Substitutions in a nanobody against a bacterial thioredoxin family protein

The surface this nanobody covers on its target, a bacterial thioredoxin family protein, is a patch of loops and helices with aromatic, polar and charged side chains. Every structure and every effect on binding described here is computed, and none is measured.

Target sequence: MKQRKRILGGLAGAALIVSSTTAIAQANREESIYPEPEVAPKEIKAALAKAGREHKRVILDFGGDWCGDCRVLDRFFHQEPNASLVKAHFVLVHVNIGQFDRNQEIAKQYGVPLAKGVPALAVLDAKGHPVFSQKQGEFESMRKMDPASVTQFLKRWKR

Starting nanobody: DVQLVESGGGLVQPGGSLRLSCAASGFTFSTAIMGWFRQAPGKEREFIGAILVDSGKTYYEVSEKGRFTISRDNSKNTLYLQMNSLRPEDTAVYYCAAISPENFLNGFAYWGQGTLVTVSS

Computed backbone of the complex, before any changes:
Amino acid sequence: MKQRKRILGGLAGAALIVSSTTAIAQANREESIYPEPEVAPKEIKAALAKAGREHKRVILDFGGDWCGDCRVLDRFFHQEPNASLVKAHFVLVHVNIGQFDRNQEIAKQYGVPLAKGVPALAVLDAKGHPVFSQKQGEFESMRKMDPASVTQFLKRWKR
Amino acid sequence: DVQLVESGGGLVQPGGSLRLSCAASGFTFSTAIMGWFRQAPGKEREFIGAILVDSGKTYYEVSEKGRFTISRDNSKNTLYLQMNSLRPEDTAVYYCAAISPENFLNGFAYWGQGTLVTVSS
């Protein structure tokens, strides 16, 4: 009786077990929002190309996994109706800023003053021209966003 | 010359509290992002958190679970770290660091020498 059941696909978790405790830890790591800082230039380039093909805009979301407000904003991006708006009109790129010490040059390029706080947003057209940069004093609004505030932002800056 | 000098470290028992200070000079303190880091023996340097200039908003590494509080007093050019419910795992050298506007692209370019915190019975 004891261990036999783990032999059969009773460890249906075999797919689950190939994704055993390590895979569960890796699945939990997929709750990581911001990829390695080094990938940001490549991801932005790919997002601009995709936005051009699909007639969308690019959202740059500057922040980090340590940032509680950043996690809240990302959750709101993935709740309806925001999730559908993002999918339909945008390519979302998470730009990891490290401990306020990575990708600062990218933030400067797109007019986003990270010293004013995170999460910090820019919206680009498909050619990479910013149509919105949070440097305009909108940072406090973004930090107080509920899902409806995010919806209004998405509707305003969609193509 | 820029100087950051940490103080307030020492020996404390588990469950105890300490407040670290970081005295700053040689730059306009009120315009700098200030941060706390620590390094345990044989470990990589670890980010604790940061405090911004405009809103005074603080950001903490999520693993701290609210035990640590960062504050600043711009009239005294001093950064603080209040540490509560200390554990042996908190034993480390604690560093303050600064990002000033003129060094923004370089990240945390200014560092203190550190203050040792030992948590043991």

Residues are numbered sequentially along each chain, without an antibody numbering scheme. Each step makes substitutions in the current lead, initially the starting nanobody, which cannot be placed reliably on the target.

What does K57Y+F104H do, with one substitution in CDR2 and one in CDR3? The variant is predicted to bind worse than the start, which remains the current lead. Neither design has a trustworthy position on the target, so contacts cannot explain the difference.

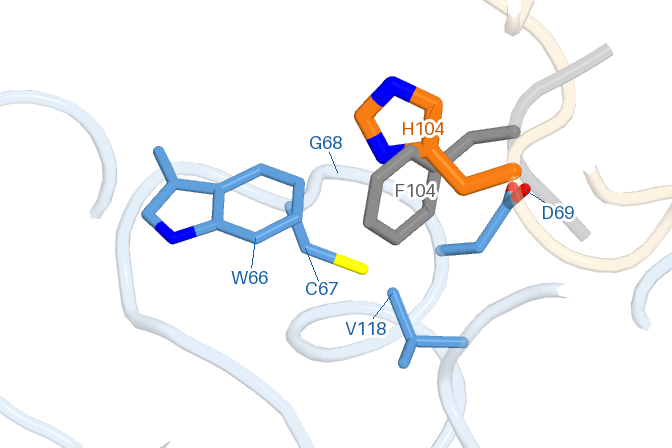
F104H near target W66, C67 and D69, with the old binder laid onto the new pose, the old side chain gray, the new orange and target residues blue. Dashes in these pictures mark polar contacts in a single prediction; some don't hold up in repeat predictions, and the text doesn't count them.

How does A50S+L52Y fare in CDR2? It too is predicted to bind worse. Both side chains grow and gain a hydroxyl, but the binding mode stays uncertain and neither can be singled out.

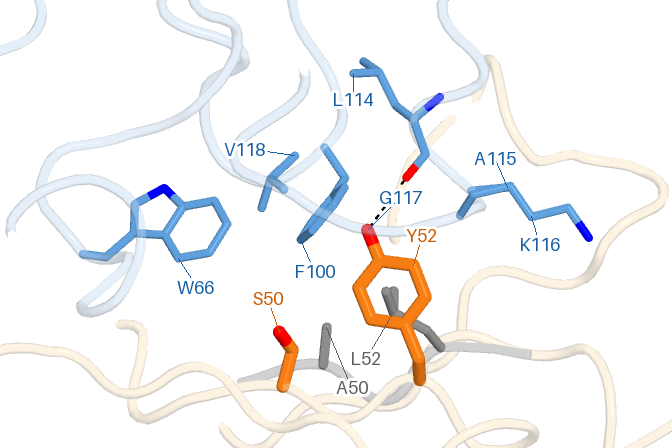
A50S+L52Y with target F100, A115, K116 and G117.

What follows from L52V+N106K? The pair is predicted to bind better and becomes the current lead. The nanobody now settles into a defined position, with V52 grazing target A115 and G117, and K106 in CDR3 just reaching target Q104. The shorter valine may fit more easily, though either substitution could be responsible.

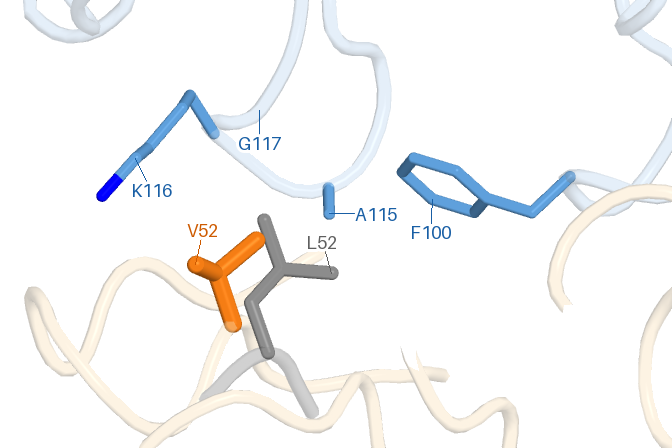
L52V beside target A115, K116 and G117.

What is the effect of D54S+G107L? Predicted binding is far worse, with no reliable placement. In the current lead, D54 forms a salt bridge with target K116, while G107 lightly touches target F100, D101 and Q104. Losing the charge pair, crowding the glycine's site, or both could account for this.

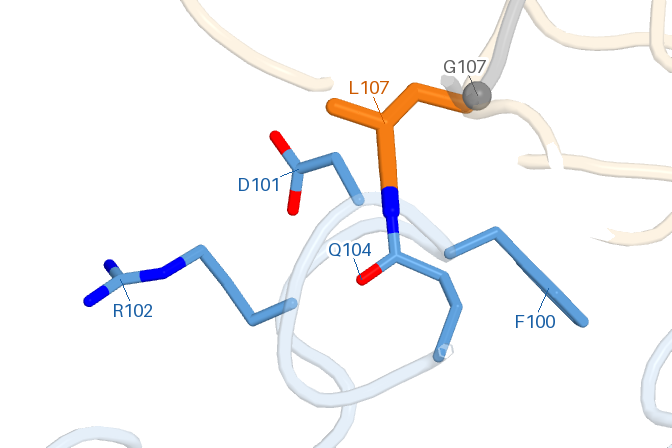
G107L with target F100, D101 and Q104.

How does V52R+G107A compare? It is predicted to bind worse, and its position becomes uncertain. Both original residues are small and skim the target. Arginine would bring a long, positive side chain near target K116, and alanine adds a methyl where room may be scarce.

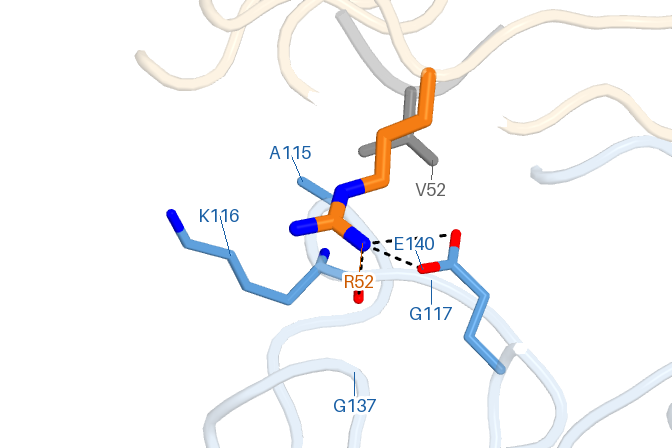
V52R near target A115, K116 and E140.

What about G107I alone? This variant is predicted to bind worse and also lacks a dependable pose. Here the cost belongs to position 107, suggesting that CDR3 needs glycine's small size or backbone freedom beside target D101 and Q104.

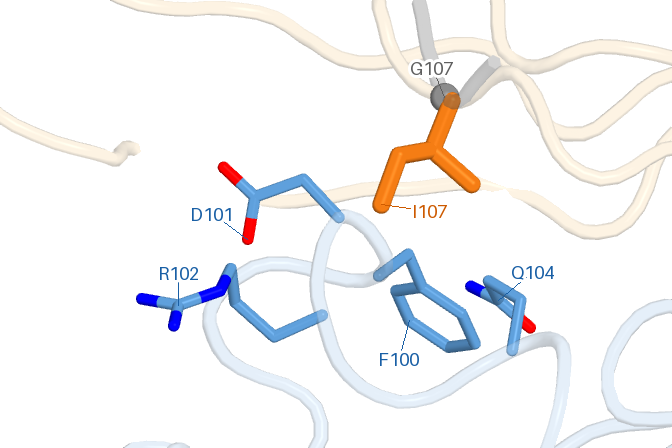
G107I with target F100, D101 and Q104.

What happens with I33L in CDR1? It is predicted to bind better and is carried forward. Leucine rests against target F100 and A115, as isoleucine does. Elsewhere, binder Y59 gains contact with target G117, and binder F104 loses a backbone hydrogen bond to target Q104. Moving the side chain's branch may ease the hydrophobic fit, but the contacts do not settle why.

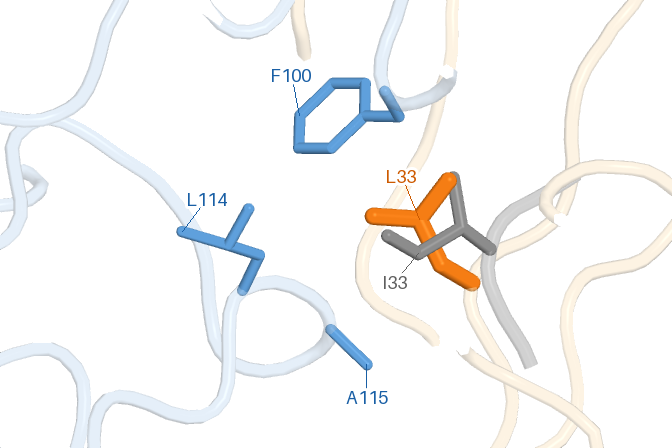
I33L beside target F100, L114 and A115.

How does Y59N fare in CDR2? Predicted binding is worse. Tyrosine lies against target W66, C67, F100, G117 and V118 and hydrogen-bonds to the V118 backbone. Asparagine keeps that bond but packs only with W66 and V118, so the ring's breadth probably matters. Binder F47, E61 and V62 gain contacts with target W66, while binder S55 loses a hydrogen bond to target E140 and binder L105 leaves target K108.

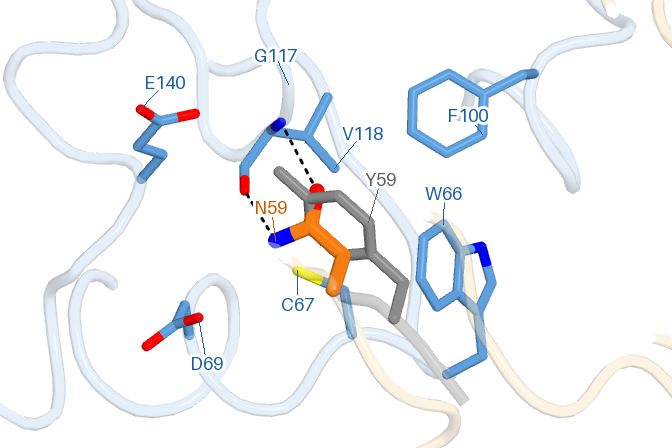
Y59N among target W66, C67, F100 and V118.

What does V52E do next to the target's K116? It is predicted to bind far worse, with no reliable placement. Valine packs against that lysine in the current lead. An opposite charge might seem attractive, but this site appears to prefer a compact, nonpolar side chain.

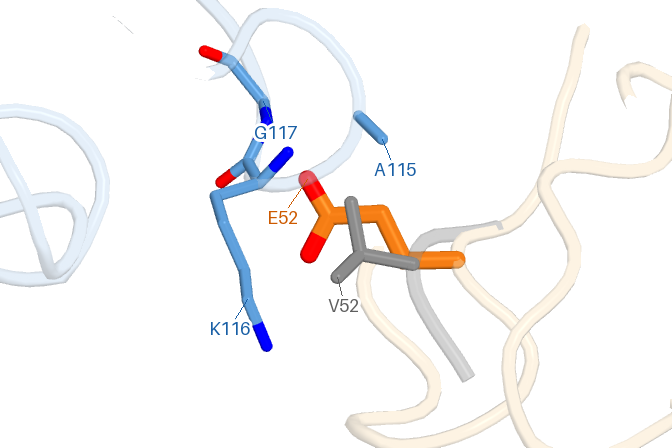
V52E beside target A115, K116 and G117.

What comes of F108W in CDR3? The variant is predicted to bind far better and becomes the current lead. Phenylalanine only brushes target Q99 and F100, whereas tryptophan hydrogen-bonds to the Q99 backbone and leans on target D101. Its larger ring carries an NH donor that phenylalanine lacks, which plausibly explains the gain.

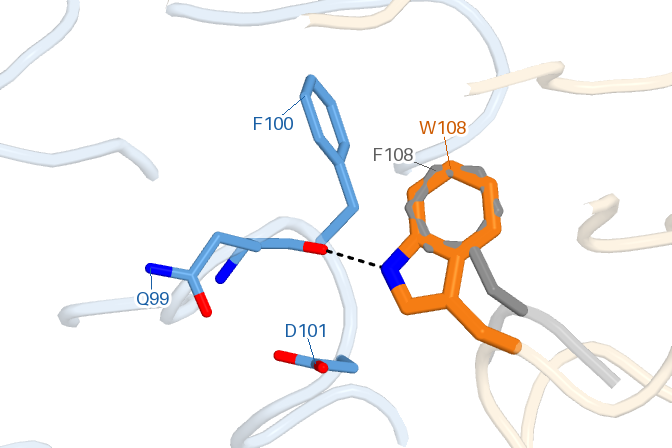
F108W with target Q99, F100 and D101.

How does Y59W compare? It is predicted to bind far worse. Tryptophan retains tyrosine's contacts with target W66, F100 and V118, including the backbone hydrogen bond, and adds target C67 and G117. The contacts do not explain the loss, and touching more residues evidently need not mean a better fit.

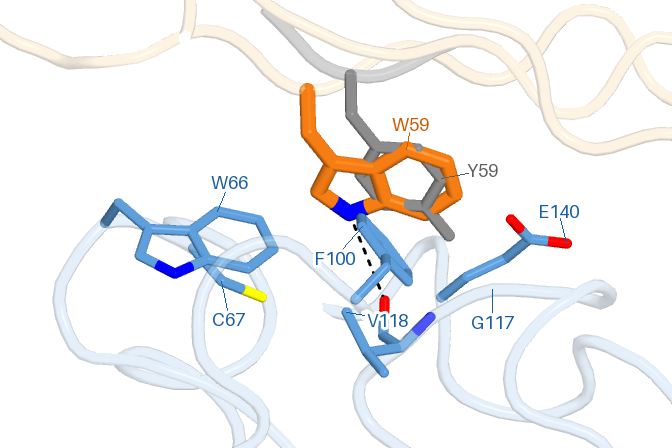
Y59W among target W66, C67, F100 and V118.

What is the effect of F104L+L105R? Predicted binding is far worse. Binder position 104 trades packing against target Q104 for a backbone hydrogen bond to it and contact with target K108, and binder A50 meets target F100. R105 forms a salt bridge with target E105 but gives up leucine's packing along target Q104, E105 and K108 and its backbone bond to Q104. The bridge may be poor compensation, although the two substitutions are not separated.

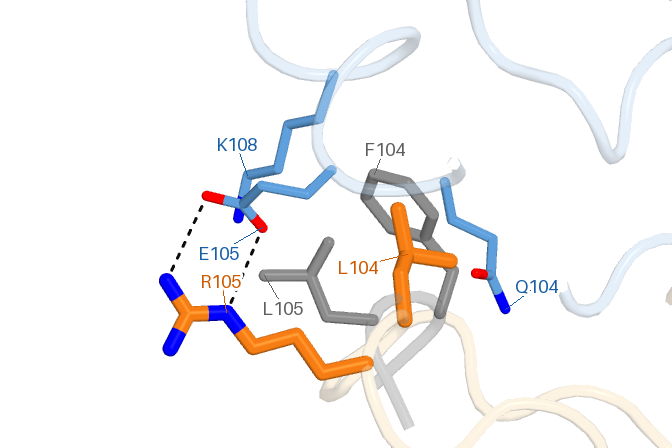
F104L+L105R with target Q104, E105 and K108.

What does F104Y do? It is predicted to bind about as well as the current lead, which stays in place. Tyrosine keeps the contact with target Q104 and reaches target L114, while binder A50 meets target F100. These additions seem to count for little.

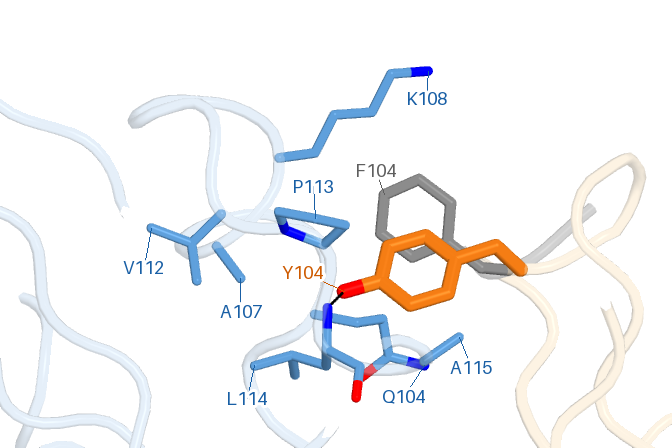
F104Y near target Q104, K108 and L114.

And what does F104S do? Predicted binding is again about the same, so F104 stays. Serine only grazes target Q104, where the ring packs. Position 104 thus looks tolerant, which casts suspicion on L105R in the earlier pair without proving its role.

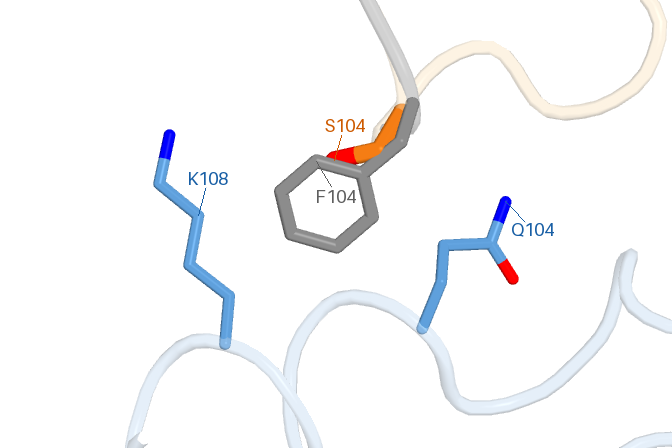
F104S near target Q104 and K108.

How does L105H+K106D fare? The pair is predicted to bind worse. Histidine keeps only target K108 among leucine's partners, and D106 makes no lasting contact where lysine brushes target Q104. Binder W108 gains contact with target F100. A looser hold on the target helix is a likely cause, though the charge reversal may contribute.

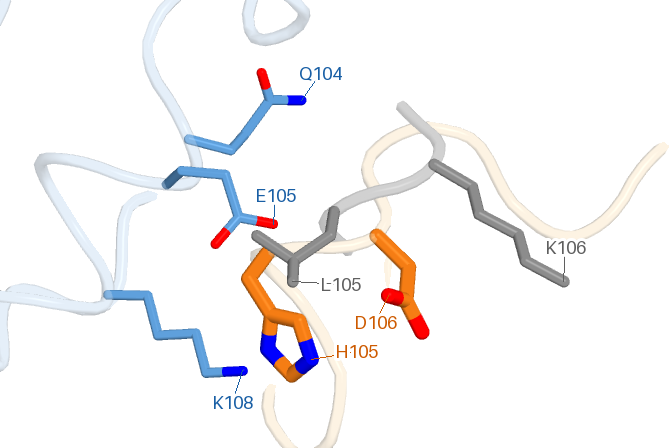
L105H+K106D with target Q104, E105 and K108.

What follows from K57D+W108I? It is predicted to bind far worse and cannot be placed with confidence. Binder K57 forms a salt bridge with target D69, despite lying near the positive target R143, and aspartate would set an acid against D69. Isoleucine cannot supply tryptophan's hydrogen bond to target Q99. Either change could be costly.

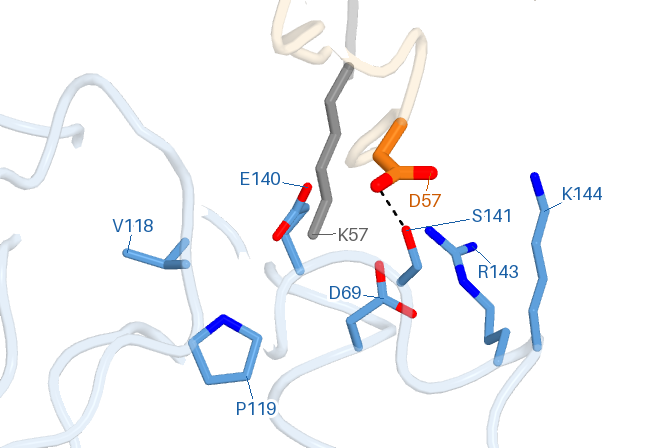
K57D near target D69, E140 and R143.

What happens with Y59W+G107N? Predicted binding is far worse. Asparagine packs against target D101 and hydrogen-bonds to its backbone, where glycine makes only light contact. W59 adds target G117 to tyrosine's partners, and binder A50 and W108 meet target F100. Since Y59W alone is similarly costly, the most one can say is that asparagine does not rescue it.

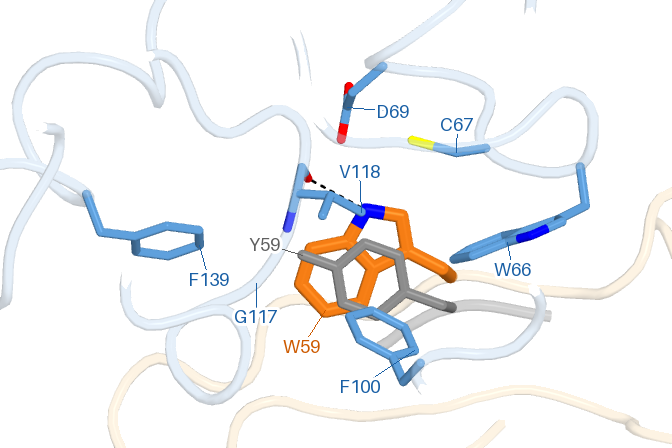
Y59W among target W66, F100, G117 and V118.

How does Y59F+G107Q compare? It is predicted to bind far worse. Phenylalanine keeps the ring contacts and adds target G117, but has no hydroxyl to bond with the target's V118 backbone. Glutamine packs against target D101 and bonds to its backbone, while binder W108 shifts its packing from D101 to target F100 and binder I99 loses F100. Both the missing hydroxyl and a disturbed CDR3 are plausible causes.

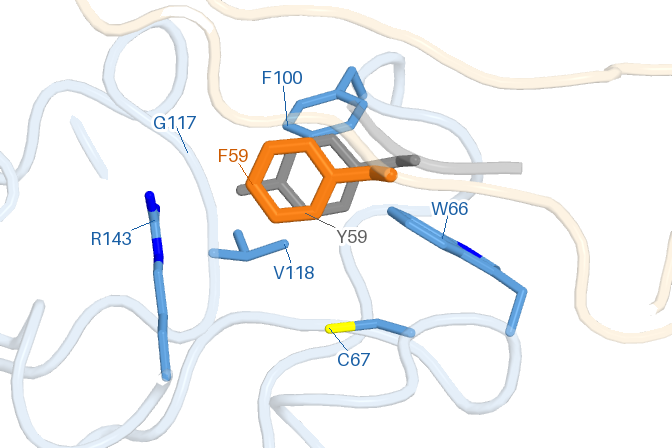
Y59F among target W66, F100, G117 and V118.

The best design of the series carries I33L+L52V+N106K+F108W. It has a confidently modelled interface and is predicted to bind far better than the start.

Its sequence: DVQLVESGGGLVQPGGSLRLSCAASGFTFSTALMGWFRQAPGKEREFIGAIVVDSGKTYYEVSEKGRFTISRDNSKNTLYLQMNSLRPEDTAVYYCAAISPENFLKGWAYWGQGTLVTVSS

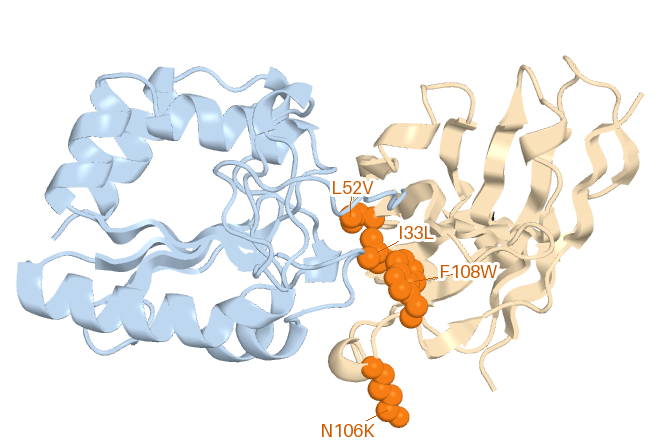
The whole final complex, with the target pale blue, the binder pale orange and side chains that differ from the start as orange spheres.

The predictions favor a binder that covers the target's W66 and F100 with nonpolar side chains and hydrogen-bonds to the nearby backbone. Tyrosine at binder position 59 does both, bonding to target V118, while tryptophan at 108 bonds to target Q99 and rests on D101. Leucine at 33 and a compact valine at 52 suit the region around target A115. Binder I99 adds packing against target F100, as framework F47 and V62 do against target Q99 and W66, respectively.

On the less direct evidence of paired substitutions, the predictions also favor keeping binder L105 against the target helix bearing Q104 and K108, and binder D54 and K57 opposite target K116 and D69. Binder position 104 accepts an aromatic ring or serine. They disfavor replacing glycine at 107, placing long or charged side chains at 52, and exchanging tyrosine at 59, even when the replacement touches more of the target.